User: The target is the TetR transcriptional regulator CgmR-like C-terminal domain-containing protein from Micrococcales.

Target sequence: MNRIIDRWEADLHTRASTDAEPIDKLRAYVDYALNGDFDSSDLALLADVNLRERLSALWAERLTPWLGTDIDTDPASRASLRAARLLADGAWFNAALGIPTVRDDERSVLRAIALQLVNEGDPQ

Starting nanobody, numbered sequentially along the chain: QVQLAETGGGLVQPGGARTLSCAASESILKFMIMGWYRQAPGKPRELVAEIDINGTKYYGDSLKGRFTISRDNAANTVNLQMNNLAPEDTALYYCNAIKTVDGQGYQYWGQGTQVTVSS

Predicted starting complex, target first:
Amino acid sequence: MNRIIDRWEADLHTRASTDAEPIDKLRAYVDYALNGDFDSSDLALLADVNLRERLSALWAERLTPWLGTDIDTDPASRASLRAARLLADGAWFNAALGIPTVRDDERSVLRAIALQLVNEGDPQ
Amino acid sequence: QVQLAETGGGLVQPGGARTLSCAASESILKFMIMGWYRQAPGKPRELVAEIDINGTKYYGDSLKGRFTISRDNAANTVNLQMNNLAPEDTALYYCNAIKTVDGQGYQYWGQGTQVTVSS
Repeated sequence: MNRIIDRWEADLHTRASTDAEPIDKLRAYVDYALNGDFDSSDLALLADVNLRERLSALWAERLTPWLGTDIDTDPASRASLRAARLLADGAWFNAALGIPTVRDDERSVLRAIALQLVNEGDPQ
Repeated sequence: QVQLAETGGGLVQPGGARTLSCAASESILKFMIMGWYRQAPGKPRELVAEIDINGTKYYGDSLKGRFTISRDNAANTVNLQMNNLAPEDTALYYCNAIKTVDGQGYQYWGQGTQVTVSS
């Protein structure tokens, strides 16, 4: 169970350090979600309600710092950060399901759009 | 209109090296992503390498370790160092830049520079 979260953390740390600002961690998450390798094992943890409750606690503890949820800024900026987060969530979710939603010729443009959303939400 | 100009193409022997350079008509810091694509005859265009505004680099699946992308802010160029070239790397290499405006991505392309690897 922790092996999937361990792998996610390891991949995220290749992109940003533990000490990085929350906005840079969100950029790392967006990047990982759009470029990483995902399969059905990444989703298997959501199939059981009881298992999901335990994994939600682990997720909150270990992965929430990467999701940009605690960035203190105005509502419009927070909405941009949420849009980037939801785009990233959808990307890896579909990749893990094997749904071909992002064509090879779209990936770089989609990543640029997601980065723009993060930058619009950046309080700095 | 954004203009991108590639240089550094040409004929190279197998195992050789070459550096491609892409100069932009405006500051490269205005683009969210810049990179290199290539297209061999009869094949779809494929990503070789890209670098985003934060300096994060990405490489095509089979190219990591032989090719290196870098950004030179002083020269206002994005460069591709290619090592250990093989005949399979023969292609027209294009510079690409992506701007984002109002939630839309706009792509700009250079005219391409030919790299030919032959014995």

Reply: Every structure and binding outcome here is computed, and none comes from a measurement.

User: Does I53R leave predicted binding unchanged?

Reply: Yes, essentially. The binder's Ile53, in CDR2, only grazes target Asn119, and arginine does the same. Binder Tyr58 loses its contacts with target Asp31 and Arg111 at no evident cost, which suggests they are dispensable. Ile53 stays.

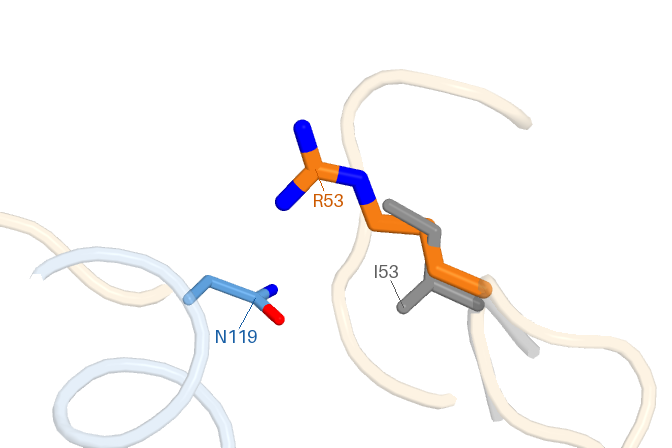
I53R beside target Asn119, with the old side chain in gray, the new one in orange and target residues in blue. These views use one predicted model apiece and draw its polar contacts as dashes; the text follows the consensus of the predictions, so the two can differ.

User: Does G105T make the modelled association less stable?

Reply: Yes, it is predicted to be less stable. Binder Gly105, in CDR3, lightly brushes target Val109 and Ile113, and with threonine the nanobody has no reliable placement. A branched side chain may crowd that helix or restrict the loop's backbone, so glycine stays.

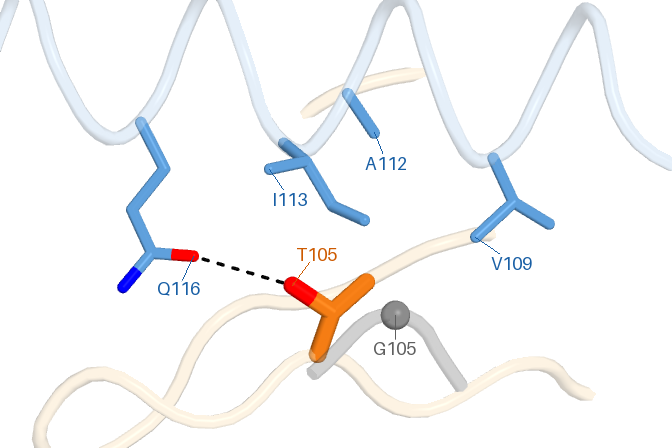
G105T with target Val109, Ala112, Ile113 and Gln116.

User: Would V101Q+G103Y be expected to bind better or worse than the best design so far?

Reply: Much worse, by prediction. In CDR3, Val101 skims target Gln116, and Gly103 skims Ile113 and Gln116. The mutant has no dependable bound structure and is set aside. Replacing a loop glycine with a large ring is a plausible cause, but this pair cannot separate the two changes.

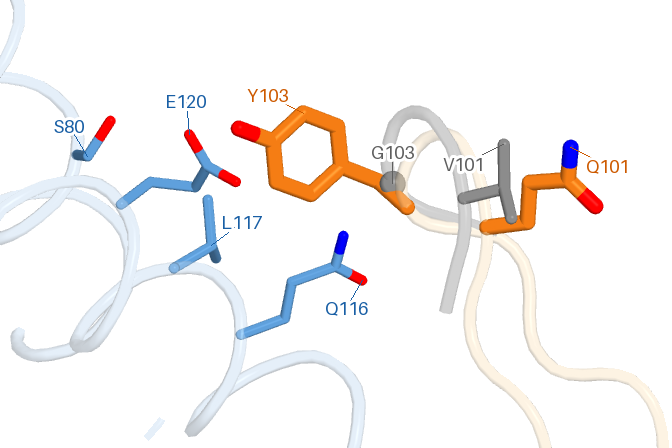
V101Q+G103Y with target Ser80, Gln116, Leu117 and Glu120.

User: I'm deciding whether to order T56R. How does it compare?

Reply: Predicted binding improves. Thr56, in CDR2, has no consistent contact with the target. Arginine reaches across to hydrogen-bond with the backbone of target Arg15 and Asp24, and lies against Arg27 and Asp31. Binder Asn54 also gains a hydrogen bond to Arg27, while Tyr58 lets go of Asp31 and Arg111.

Arginine's length and several hydrogen-bond donors probably suit this polar patch, which threonine is too short to use. T56R is carried forward.

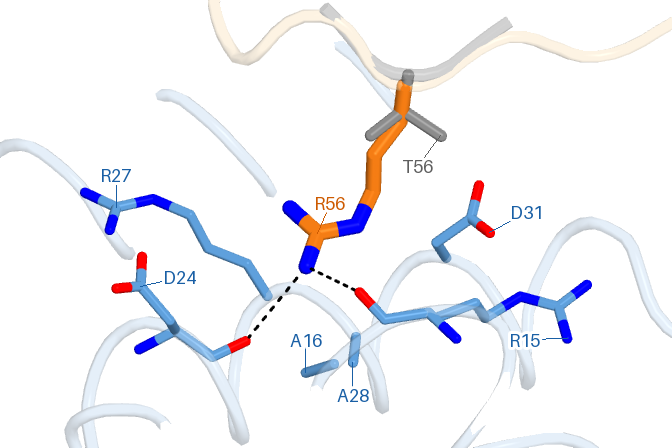
T56R with target Arg15, Ala16, Asp24, Arg27, Ala28 and Asp31.

User: Can I order G103F without worrying about losing binding?

Reply: No, predicted binding falls sharply. Binder Gly103 has only glancing contact with target Ile113 and Gln116, yet phenylalanine alone leaves the complex without a credible arrangement. The loop may need glycine's flexibility or lack room for a ring, which would also fit the earlier tyrosine mutant. Glycine stays.

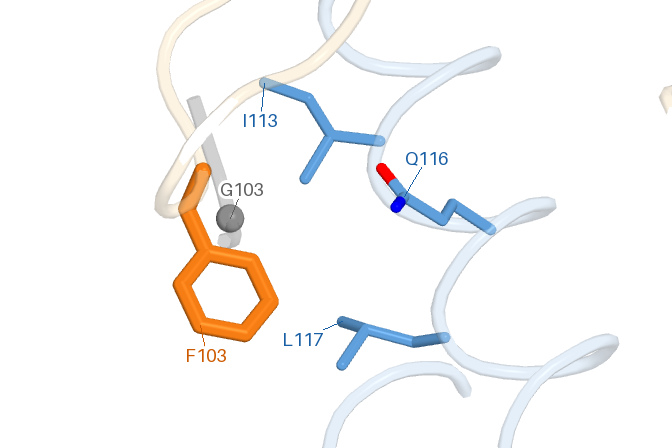
G103F with target Ile113, Gln116 and Leu117.

User: If I drop I33A+T100S+Q107D from the panel, would I miss a better binder?

Reply: No, drop it; it is predicted to bind far more weakly. Binder Ile33, in CDR1, rests on target Arg111 and Ala112. In CDR3, Thr100 sits against Ala112, Ile113 and Gln116, hydrogen-bonding to the last, and Gln107 covers Val109.

No convincing complex emerges for the mutant. All three changes shorten side chains on the same target helix, and one puts a charge by a valine, so lost packing is a likely cause, though the blame cannot be divided.

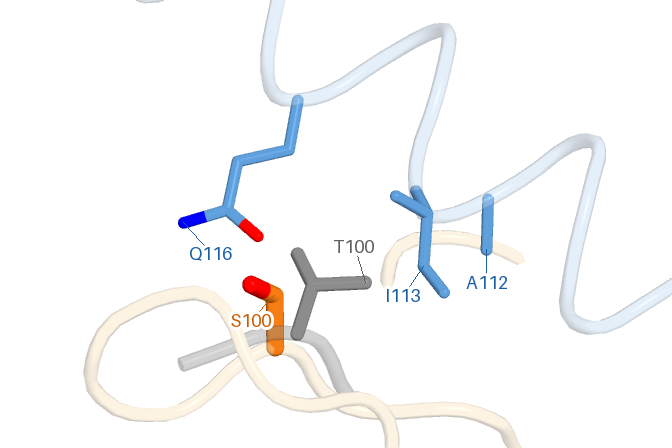
T100S, laid onto the earlier design's pose, with target Ala112, Ile113 and Gln116.

User: Does Q104K leave computed binding unchanged?

Reply: Yes, about unchanged. Gln104, in CDR3, just reaches target Ile113, whereas lysine finds no lasting partner and probably faces solvent. Binder Asn54 adds packing against target Arg27, without a clear benefit. The change is not adopted here.

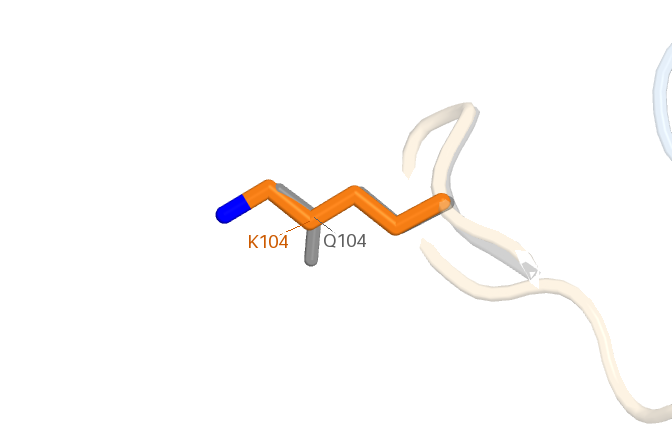
Q104K, with no target residue close enough to be drawn.

User: Does E50N make the modelled association less stable?

Reply: Yes, far less stable in the prediction. Glu50, in CDR2, hydrogen-bonds to target Ser108 and forms a salt bridge with Arg111. With asparagine, the binding position becomes uncertain. It is both shorter and neutral, so the loss of reach, charge or both probably removes an anchor. Glu50 stays.

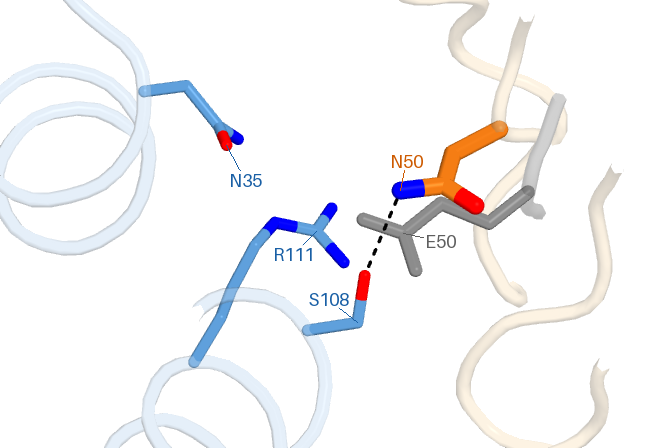
E50N with target Asn35, Ser108 and Arg111.

User: Would G105A bind better or worse than the best design so far?

Reply: Neither; the prediction is about the same. Where glycine brushes target Val109 and Ile113, alanine settles against Ile113. Binder Met32 gains packing on target Gln116, but binder Gln107 slips off Val109. The position seems to have room for a methyl group, though not for threonine's branch. With no net gain, glycine stays.

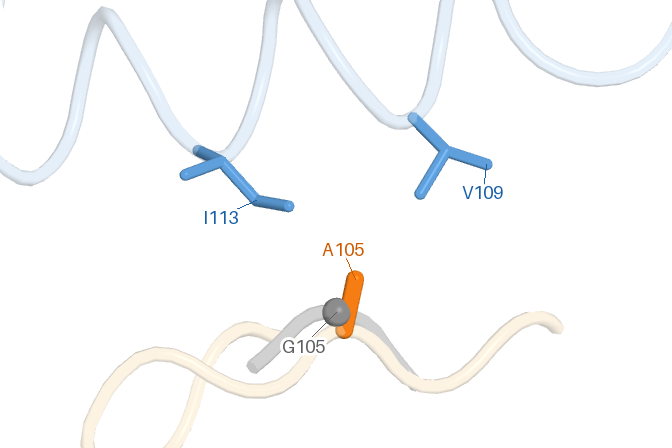
G105A with target Val109 and Ile113.

User: I'm considering ordering Y58S+I98Y+G105A. Better or worse?

Reply: Much worse; predicted binding drops steeply, so it is discarded. Binder Tyr58 leans on target Asn35, Ile98 in CDR3 fits against Ser108, Val109 and Ala112, and Gly105 lies at the edge. The mutant cannot be placed reliably. Since G105A is tolerated alone, suspicion falls on the other two changes or the combination. Tyrosine may be too bulky for Ile98's spot, but that change is not isolated.

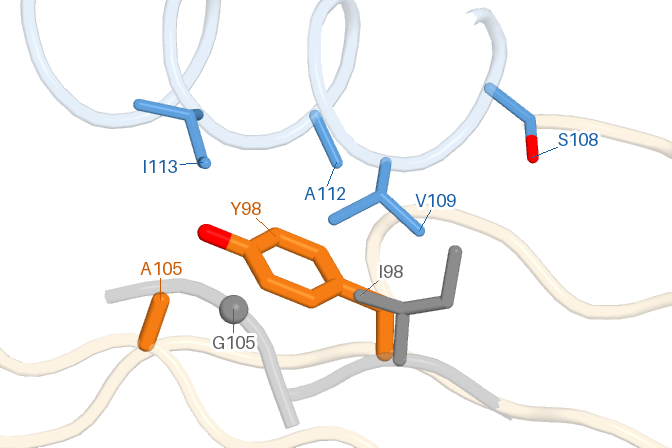
I98Y and G105A with target Ser108, Val109, Ala112 and Ile113.

User: Can I order I33P+E50D+V101G without risking binding?

Reply: No, a large loss is predicted. Binder Ile33 normally contacts target Arg111 and Ala112, Glu50 holds Ser108 and Arg111, and Val101 skims Gln116. The mutant has no trustworthy bound structure and is rejected. Proline could distort the backbone, aspartate shortens the reach, and glycine could loosen CDR3; any of these might contribute.

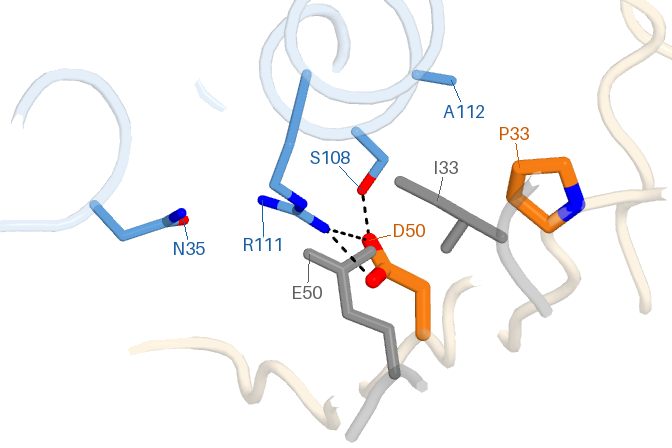
E50D and I33P with target Asn35, Ser108, Arg111 and Ala112.

User: Would dropping V101R+G103F mean missing a better binder?

Reply: No, computed binding declines greatly. Both binder residues start in faint contact with target Gln116, and the mutant settles into no clear position. G103F does comparable harm alone, so this says little about Arg101 except that it offers no rescue. Neither change is taken forward here.

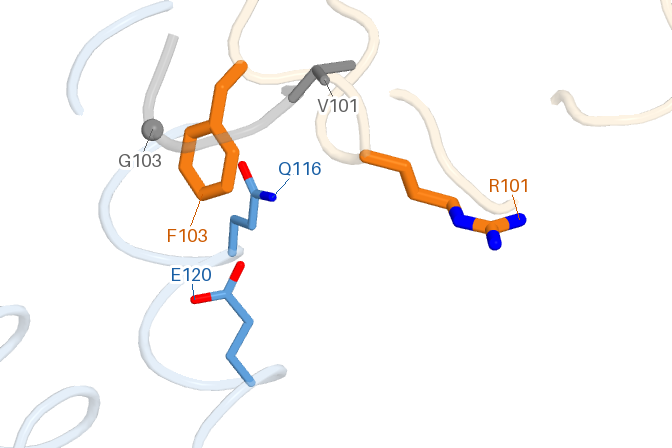
V101R+G103F, laid onto the earlier design's pose, with target Gln116 and Glu120.

User: Does N54Y+G103F leave predicted binding unchanged?

Reply: No, it goes down a long way. Binder Asn54, in CDR2, hydrogen-bonds to target Arg27, but the mutant's placement is too uncertain to show what tyrosine does instead. Phe103 is again a sufficient explanation, leaving the question of Tyr54 open. The pair is set aside.

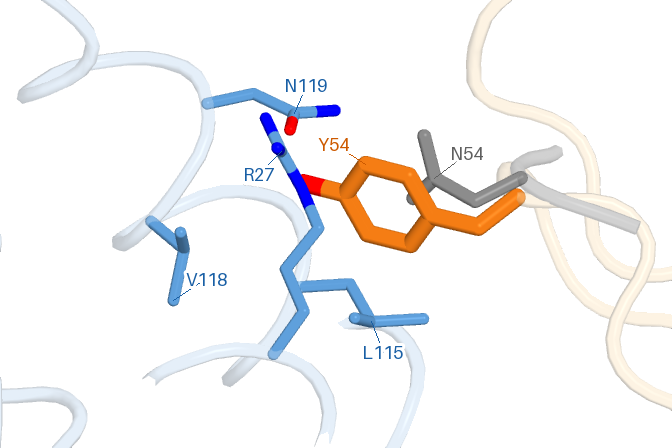
N54Y, laid onto the earlier design's pose, with target Arg27, Leu115, Val118 and Asn119.

User: Does D102S+Q107Y make the modelled association less stable?

Reply: Yes, predicted stability falls, and the pair is not kept. Locally little differs: in CDR3, Ser102 grazes target Gln116 as aspartate does, and Tyr107 covers Val109 as glutamine does. Binder Met32 gains packing on Gln116, but CDR2 loses two hydrogen bonds, from Asn54 to target Arg27 and from Arg56 to the target Asp24 backbone. The nanobody may shift a little, though neither change can be singled out.

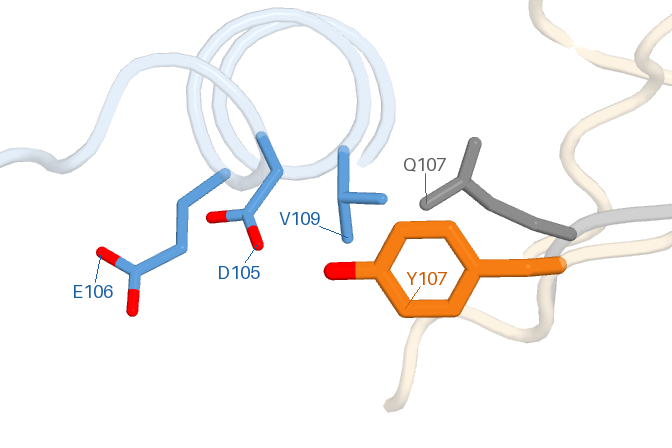
Q107Y with target Asp105, Glu106 and Val109.

User: Would D102E+G103F bind better or worse than the best design so far?

Reply: Far worse in the prediction, so it goes no further. Binder Asp102 and Gly103 both skirt target Gln116, and the mutant yields no well-defined complex. Glutamate keeps the charge and adds a little length, but its effect is probably masked by Phe103.

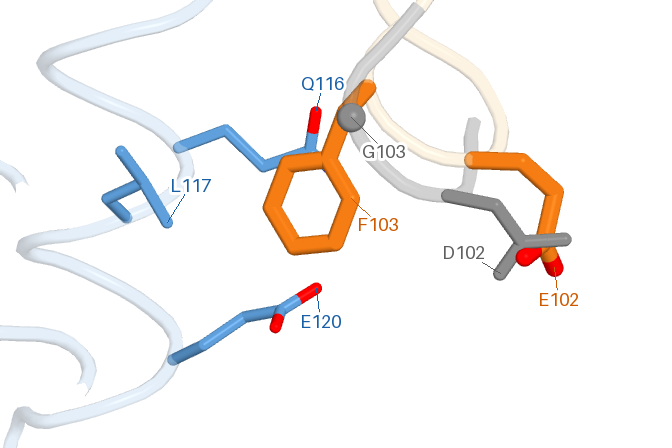
D102E+G103F with target Gln116, Leu117 and Glu120.

User: I'm weighing an order for V101R+Q104K. How does it fare?

Reply: Better; predicted binding improves. Binder Arg101 only skims target Gln116, and Lys104 only skims Ile113, like the residues they replace. The gains appear in CDR2, where Asn54 packs against target Arg27 and Arg56 against Ala28.

The local contacts do not explain the improvement. Q104K is neutral alone, which points to Arg101 or the pairing, perhaps through added positive charge near an acidic target. Both changes are carried forward.

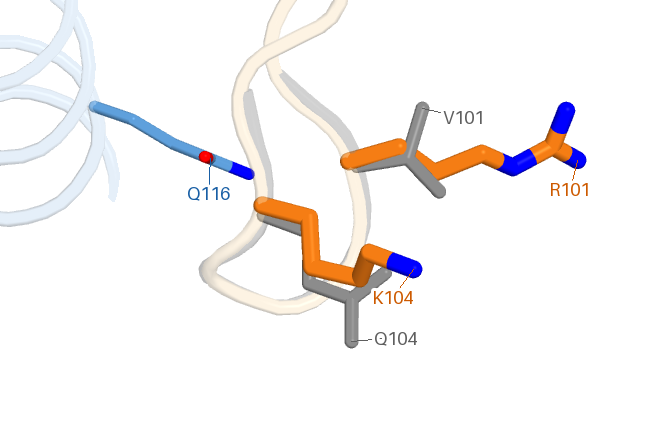
V101R+Q104K with target Gln116.

User: Can I order L29D+N54Y+Y58N without fear of losing binding?

Reply: Yes, binding is expected to improve. Position 29, in CDR1, stays clear of the target as either leucine or aspartate. Binder Tyr54 keeps asparagine's hydrogen bond and packing with target Arg27 and adds a hydrogen bond to Asn119. Binder Asn58 still rests on target Asn35 and now hydrogen-bonds to Asp31. Binder Arg56 also gains packing on target Arg15 and a salt bridge with Asp24.

Tyrosine's length plausibly lets it span two target helices, while the smaller Asn58 may fit the polar surface more closely. No one change can take the credit, and all three are kept.

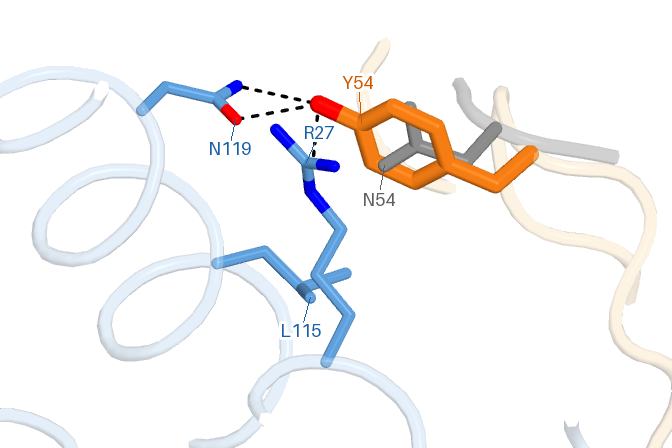
N54Y with target Arg27, Leu115 and Asn119.

User: I'm tempted to drop E50D. Would I miss a better binder?

Reply: No, predicted binding declines. Binder Asp50 keeps the salt bridge to target Arg111 but loses the hydrogen bond to Ser108. Binder Asp52 loses its packing and salt bridge with Arg111 and ends up near the like-charged target Asp31. Binder Arg56 loses its salt bridge to target Asp24, and a new hydrogen bond from binder Asn58 to target Asn35 does not compensate.

Together with E50N, this suggests that both charge and length matter, so Glu50 stays.

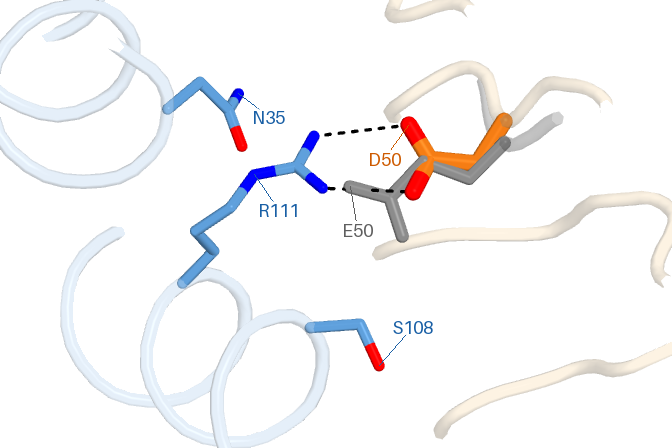
E50D with target Asn35, Ser108 and Arg111.

User: Which design is best overall, and what does this target want?

Reply: The best carries L29D+N54Y+T56R+Y58N+V101R+Q104K. It is predicted to bind far better than the start, with moderate confidence in the modelled interface.

Final sequence: QVQLAETGGGLVQPGGARTLSCAASESIDKFMIMGWYRQAPGKPRELVAEIDIYGRKNYGDSLKGRFTISRDNAANTVNLQMNNLAPEDTALYYCNAIKTRDGKGYQYWGQGTQVTVSS

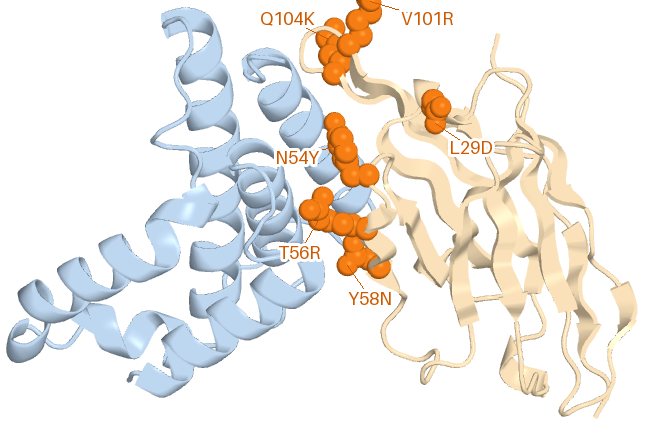
The whole final complex, with the target in pale blue, the binder in pale orange and side chains that differ from the start as orange spheres.

The predictions favor snug, largely nonpolar packing along the target helix from Ser108 to Gln116, supplied by binder Met32, Ile33, Ile98, Thr100 and Gln107. Beside that, they favor acidic binder Glu50 and Asp52 around target Arg111, with Glu50 and framework Tyr37 hydrogen-bonding to Ser108.

On the polar patch around target Asp24, Arg27 and Asp31, they favor hydrogen-bonding side chains in CDR2. Arg56 has the clearest support, while Tyr54 and Asn58 are supported only as part of a group. Arg101 and Lys104 help as a pair, for uncertain reasons.

The predictions argue against shortening or neutralizing binder Glu50, trimming several packing residues at once, and placing an aromatic ring at position 103 or threonine at 105. Those two CDR3 glycines make little contact, yet they appear to leave little room for bulk.